# Substitutions in a minibinder against a DUF3022 protein

The target was a DUF3022 domain-containing protein from *Paraburkholderia*.

Target sequence: MKQSIDMQQRLTEIEHALSRRFASPSTSVTHLADSAGRMTIQVSWVESAADMNILDARCALSVVLASRTMSRYASMSTADRVRVRERLCDVAREKARDARRTAPAAACNATLDVSEPMLDEAARA

Starting binder sequence: SRRRRARFLSFAEFTFEIMQRVLPEGLREDAREFERLHERARATMSERDARRAARQFYRLTRKFSQQ

Co-folded model of the target and the binder:
Amino acid sequence: MKQSIDMQQRLTEIEHALSRRFASPSTSVTHLADSAGRMTIQVSWVESAADMNILDARCALSVVLASRTMSRYASMSTADRVRVRERLCDVAREKARDARRTAPAAACNATLDVSEPMLDEAARA
Amino acid sequence: SRRRRARFLSFAEFTFEIMQRVLPEGLREDAREFERLHERARATMSERDARRAARQFYRLTRKFSQQ
């Protein structure tokens, strides 16, 4: 119970950072955890001229962290976690921008798989 | 427009694949219905079929968030 409460706080840190970096009236940030503890954080938004139509297309970015990767993040110092969140947001925006560029009719959805080496590298920056 | 409908169907499929990994037992029938409607909407690309798929998608996601 105490472990899961601490993990919820760590998750909220990441969600909040993504929410700020993707700030828009249409932005939604949600998460899903599977039975193996893999966390998927999905950021979605309406790409253009949102007419509040049920068919208005949303673009999505799924940020995926395995249980081990989430634990690694949670074990970092506060200062390291700040640097990690900033780097993750930079990479996330780059990934989302690249997905939007590739085709008008193609999916504008992307997945960012976060690894422990990525966290360690980001913490040192 | 046809582009908007295609983009929506892609977003719905992308999100559905994530939901399926953690799908509660009580939502299996709703998920199968979404798959059927989505497949038809992709095949016809009609606004009517896309709207039916969209309504089922958001019904499913609403129930999912209530778990």

All structures and outcomes here were predicted rather than measured, and real binding may differ.

## Design 1: F14Y

The substitution F14Y, in the binder's first helix, was predicted to impair binding severely relative to the starting design, the initial reference. Phe14 had packed against target residues Ala60, Ser62, Asn109 and Ala110. With tyrosine, the binder could not be placed reliably, suggesting that this site accommodated an added hydroxyl poorly.

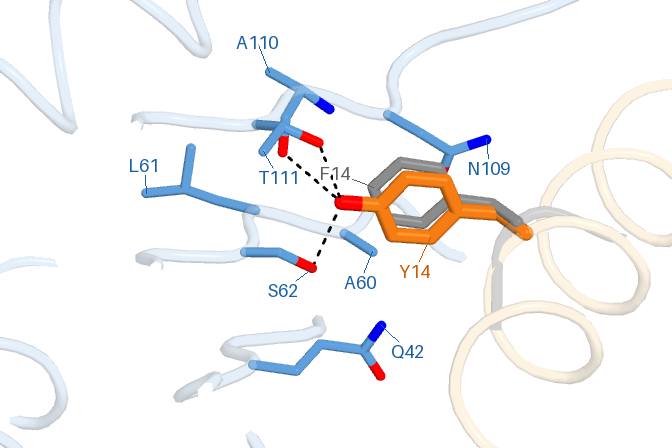
F14Y, with the old side chain gray, the new one orange and target residues, including Ala60, Ser62 and Asn109, blue. These views use one predicted model apiece and draw its polar contacts as dashes; the description keeps to bonds found in a majority of the models.

## Design 2: F14W

With F14W, predicted binding was greatly reduced. The packing of Phe14 on the target's strands gave way to an uncertain binding mode, perhaps because tryptophan's double ring was too bulky.

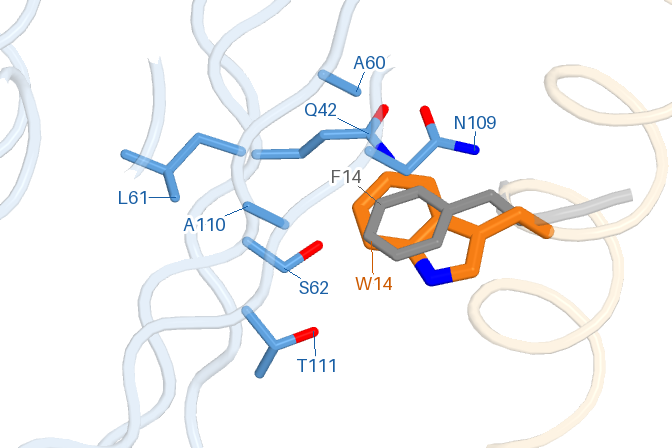
F14W beside target residues Ala60, Ser62, Asn109 and Ala110.

## Design 3: F14L

F14L scored far below the reference. Leucine kept the position hydrophobic, yet no dependable complex emerged. Taken together, the three replacements suggested that the surface around target Ala60 favored a flat, nonpolar ring of phenylalanine's size.

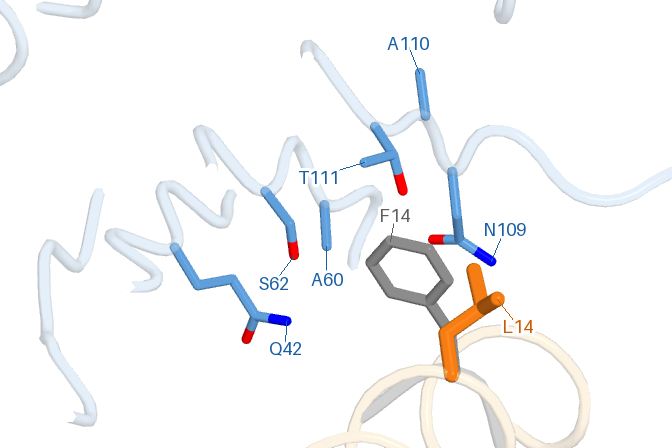
F14L laid onto the reference pose, near target Ala60, Ser62 and Asn109.

## Design 4: R21L and V22A

Together, R21L and V22A in the first helix were predicted to improve binding. Binder Arg21 had sat near target Arg38, and binder Val22 had rested against target Asp34. Afterward, Leu21 only grazed the target's Asp34 and Ser35, and Ala22 its Leu32, Ala33 and Asp34. Relief of repulsion between the arginines was a plausible reason, although neither substitution was tested alone. Both were carried into the new reference.

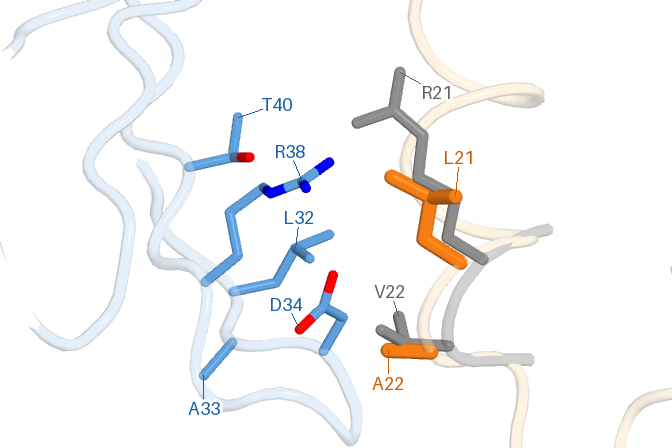
R21L and V22A near target Leu32, Asp34 and Arg38.

## Design 5: E13G

E13G, also in the first helix, scored above the reference and was kept. Neither glutamate nor glycine made a lasting contact with the target. Elsewhere, binder Arg7 lost a salt bridge to target Glu47, and binder Ser10 lost its packing on target Ala107. These contacts did not explain the gain.

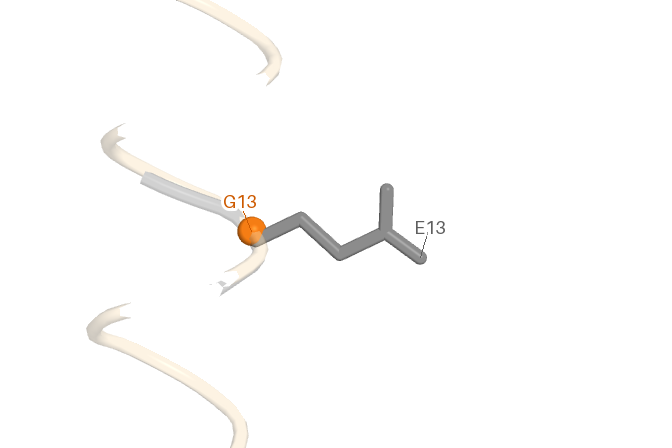
E13G, with no target residue near enough to be drawn.

## Design 6: A50M

In the binder's third helix, A50M was expected to hurt binding badly. Binder Ala50 had lain against Leu55 in a target loop, whereas the methionine design had no trustworthy placement. The longer side chain probably crowded a spot suited to a methyl group.

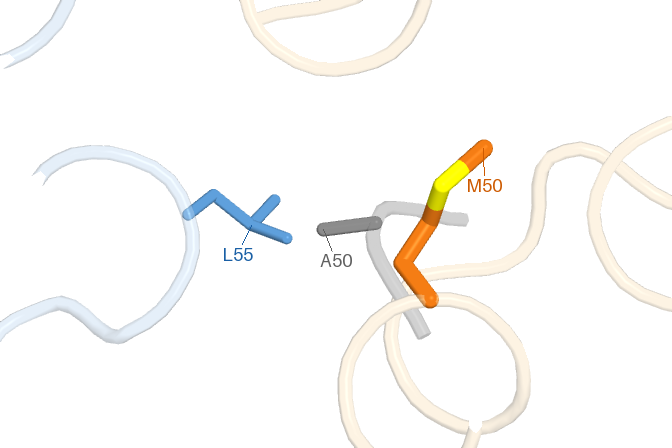
A50M next to target Leu55.

## Design 7: F8K and R51I

Combining F8K with R51I sharply reduced predicted binding. Binder Phe8 and Arg51 had both pressed on target Leu55, from the first and third helices, and without them the binder's position became uncertain. A charge in place of the ring, or a branched side chain in place of arginine's long stem, could have disrupted this packing, but their effects could not be separated.

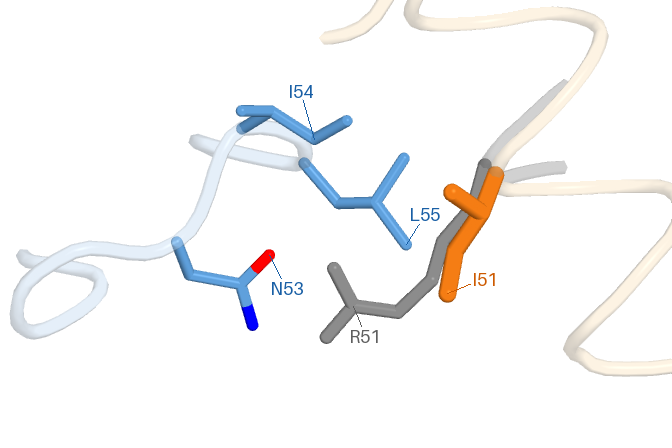
R51I laid onto the reference pose, beside target Asn53, Ile54 and Leu55.

## Design 8: S65Y

S65Y, near the end of the third helix, was expected to help binding. Ser65 had made no consistent contact, but Tyr65 packed against Thr30 on a target strand. The large ring apparently bridged a gap that serine could not. This design became the reference, retaining E13G, R21L and V22A. Its Arg4 also gained packing on target Ala57.

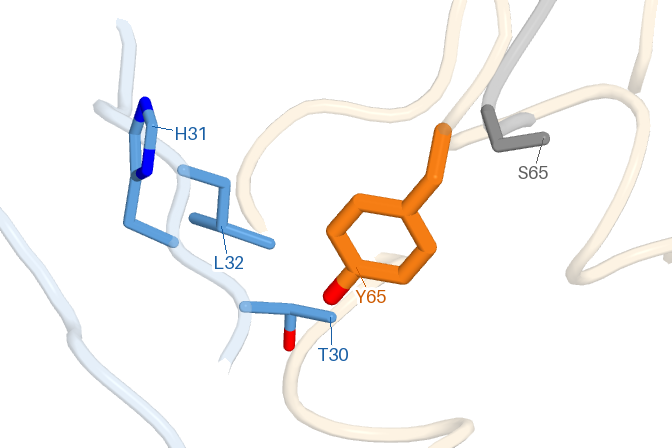
S65Y alongside target Thr30, His31 and Leu32.

## Design 9: F11V

Predicted binding fell steeply with F11V. In the first helix, Phe11 had covered target Ser44, Arg58 and Ala60, and the valine design yielded no reliable complex. Valine was probably too short to span this part of the strand surface.

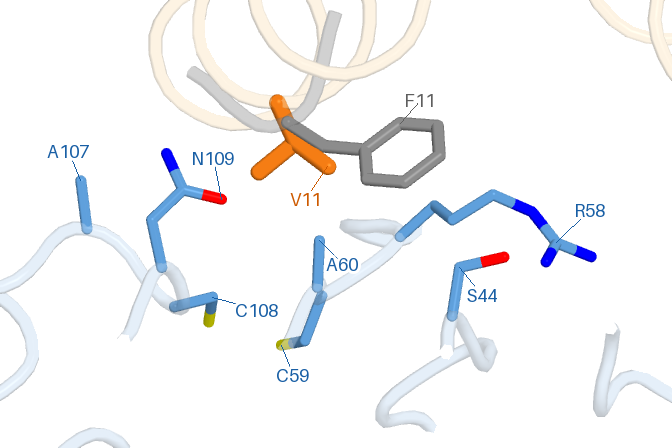
F11V among target residues Ser44, Arg58 and Ala60.

## Design 10: L21V and F64S

The pair L21V and F64S scored far below the reference. Binder Leu21 had lightly touched target Leu32, Asp34 and Thr40, while Val21 settled against Asp34. In the third helix, Phe64 had packed on target Leu32, but Ser64 held no stable contact.

Binder Ile18 also lost its packing on Leu32, which binder Met19 took up. Binder Arg4 traded packing on target Ala50 for a salt bridge to target Asp51, and binder Tyr65 gained a hydrogen bond to target Thr30. The new contacts apparently did not compensate, and either substitution could have caused the loss.

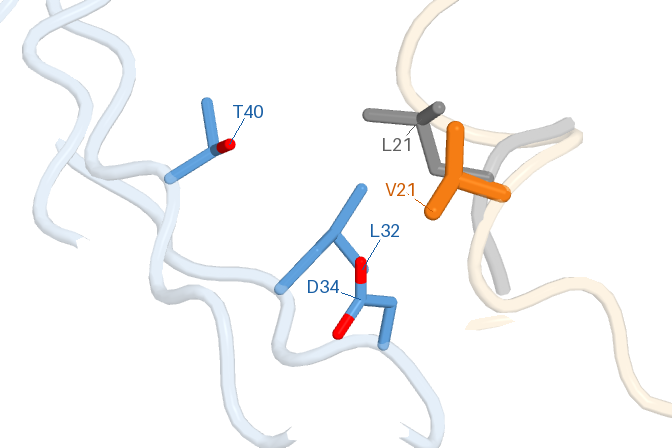
L21V near target Leu32, Asp34 and Thr40.

## Design 11: Y65Q

Y65Q was predicted to impair binding greatly. Glutamine merely brushed target Thr30, where tyrosine had packed. As with serine, a polar side chain without a ring seemed to offer too little packing surface.

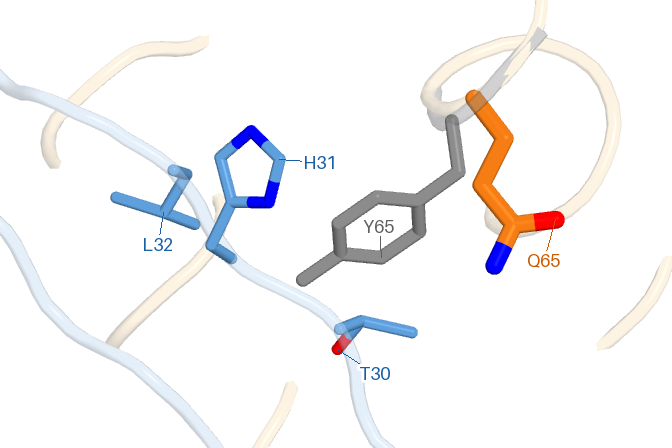
Y65Q beside target Thr30, His31 and Leu32.

## Design 12: A6V and L21N

With A6V and L21N in the first helix, predicted binding was much reduced. Val6 packed on target Ala106, which Ala6 had only skimmed, but Asn21 kept just a faint contact with target Asp34. Binder Arg4 also stopped packing on target Ala50 and Ala57. Losing leucine's nonpolar reach toward target Leu32 and Thr40 may have mattered, although A6V could not be excluded as a cause.

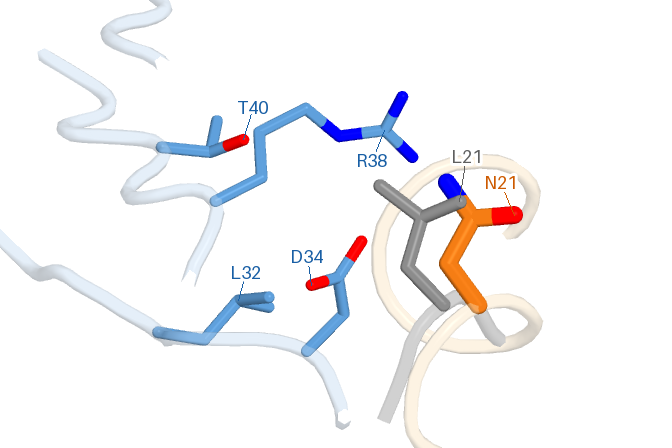
L21N near target Leu32, Asp34, Arg38 and Thr40.

## Design 13: R51D

R51D was expected to hurt binding considerably. Binder Arg51 had lain against target Leu55, whereas Asp51 scarcely reached target Ile54. Binder Arg4 again lost its packing on target Ala50 and Ala57. Short, negatively charged aspartate probably could not replace arginine's hydrocarbon stem against these hydrophobic loop residues.

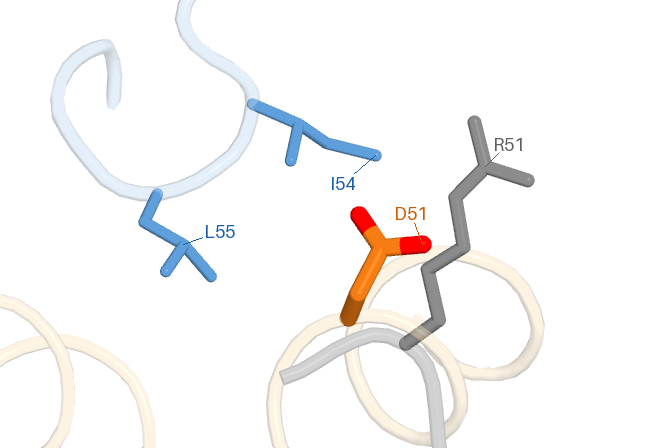
R51D facing target Ile54 and Leu55.

## Design 14: R55K

R55K left predicted binding essentially unchanged and was not kept. In the third helix, Lys55 packed on target Ile54, which Arg55 had only grazed. Both side chains are long and positively charged, which may explain why the exchange was tolerated.

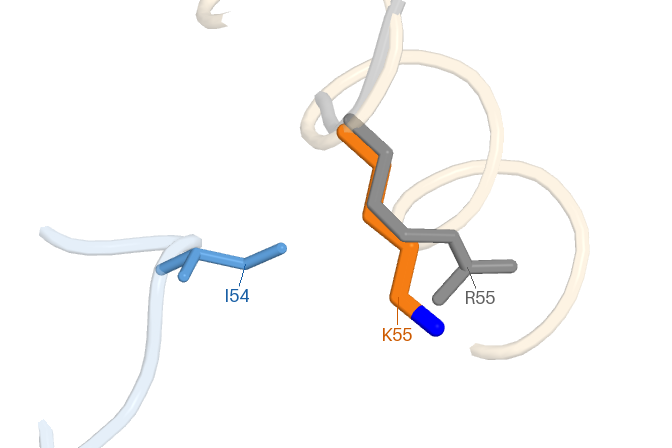
R55K next to target Ile54.

## Design 15: R4A and E17R

The design carrying R4A and E17R, both in the first helix, scored below the reference. Arg4 had packed on target Ala50 and Ala57, while Ala4 made only glancing contact with target Leu55 and Ala57. Binder position 17 had no persistent contact before or after. Lost packing at position 4 was a possible cause, but the charge reversal at 17 could also have contributed.

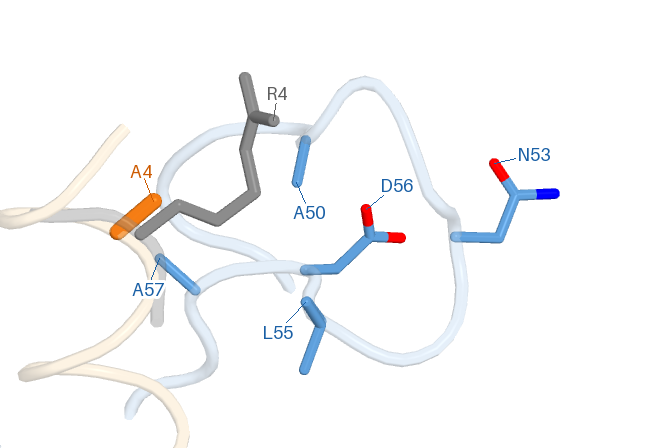
R4A near target Ala50, Leu55 and Ala57.

## Design 16: I18V

I18V scored about level with the reference, which was retained. Like isoleucine, valine at this first-helix position packed on target Leu32 and Thr40, so the extra carbon appeared dispensable. Binder Arg4 lost its packing on target Ala50 at no evident cost.

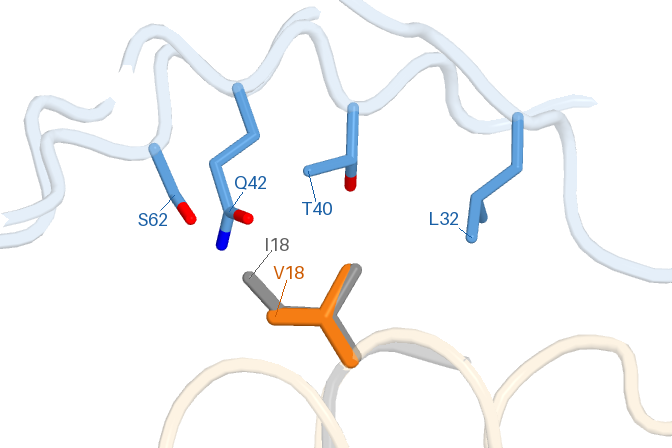
I18V beside target Leu32, Thr40 and Gln42.

## Design 17: F64E

F64E was predicted to impair binding severely. Binder Phe64 had rested on target Leu32, and with glutamate no convincing bound arrangement was found. A carboxylate was probably a poor partner for that nonpolar side chain.

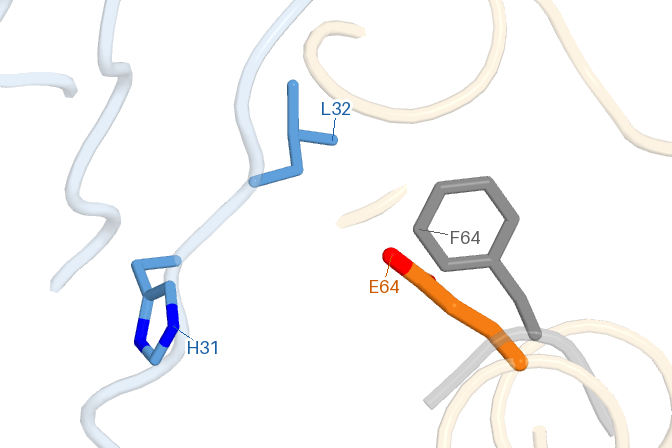
F64E laid onto the reference pose, near target His31 and Leu32.

## Design 18: L21V

On its own, L21V greatly reduced predicted binding. Valine kept light contacts with target Leu32 and Asp34 but no longer reached Thr40. Binder Arg4 lost its packing on target Ala50, as it had harmlessly in design 16. These small shifts did not readily explain so large a drop. The result did mean that the loss in design 10 could not be assigned to F64S.

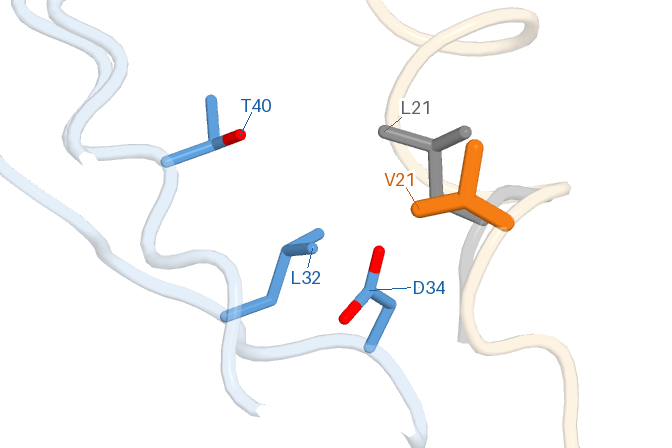
L21V with target Leu32, Asp34 and Thr40.

## What the target wants from a binder

The best overall was design 8, carrying E13G, R21L, V22A and S65Y. It scored far above the starting design, and its interface was predicted with confidence.

Final binder sequence: SRRRRARFLSFAGFTFEIMQLALPEGLREDAREFERLHERARATMSERDARRAARQFYRLTRKFYQQ

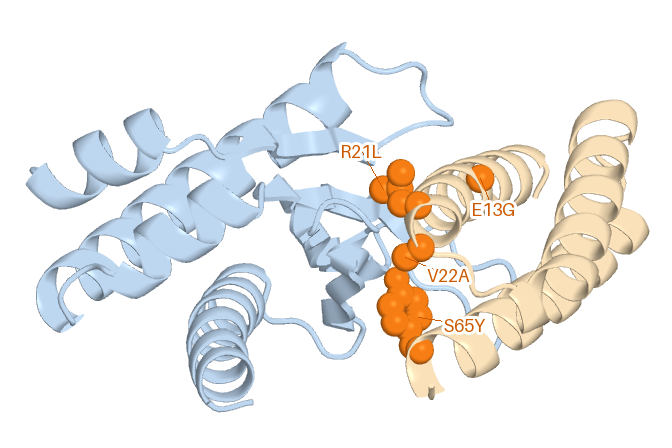
The final complex, with the target pale blue, the binder pale orange and the side chains changed from the start as orange spheres.

Against the target's strands, the predictions favored aromatic rings on the binder: phenylalanine at 11, 14 and 64, and tyrosine at 65. Position 18 accepted isoleucine or valine, while position 21 did best with leucine despite its light contacts. Binder Ser10 and Thr15 hydrogen-bonded to target Asn109 and Gln42, respectively, but were never varied.

Among the target's loops, Leu55 was held by binder Phe8, Ala50 and Arg51, with a small side chain favored at 50 and a long one at 51. Binder Ala54 and Tyr58 covered target Ile54, and binder Arg4 and Arg7 lay against target Ala57, though none of these four was tested alone.

The predictions argued against altering the binder's Phe14, shrinking Phe11, enlarging Ala50, shortening Leu21, removing the Tyr65 ring, or placing acidic residues at 51 or 64, where the target presented hydrophobic side chains.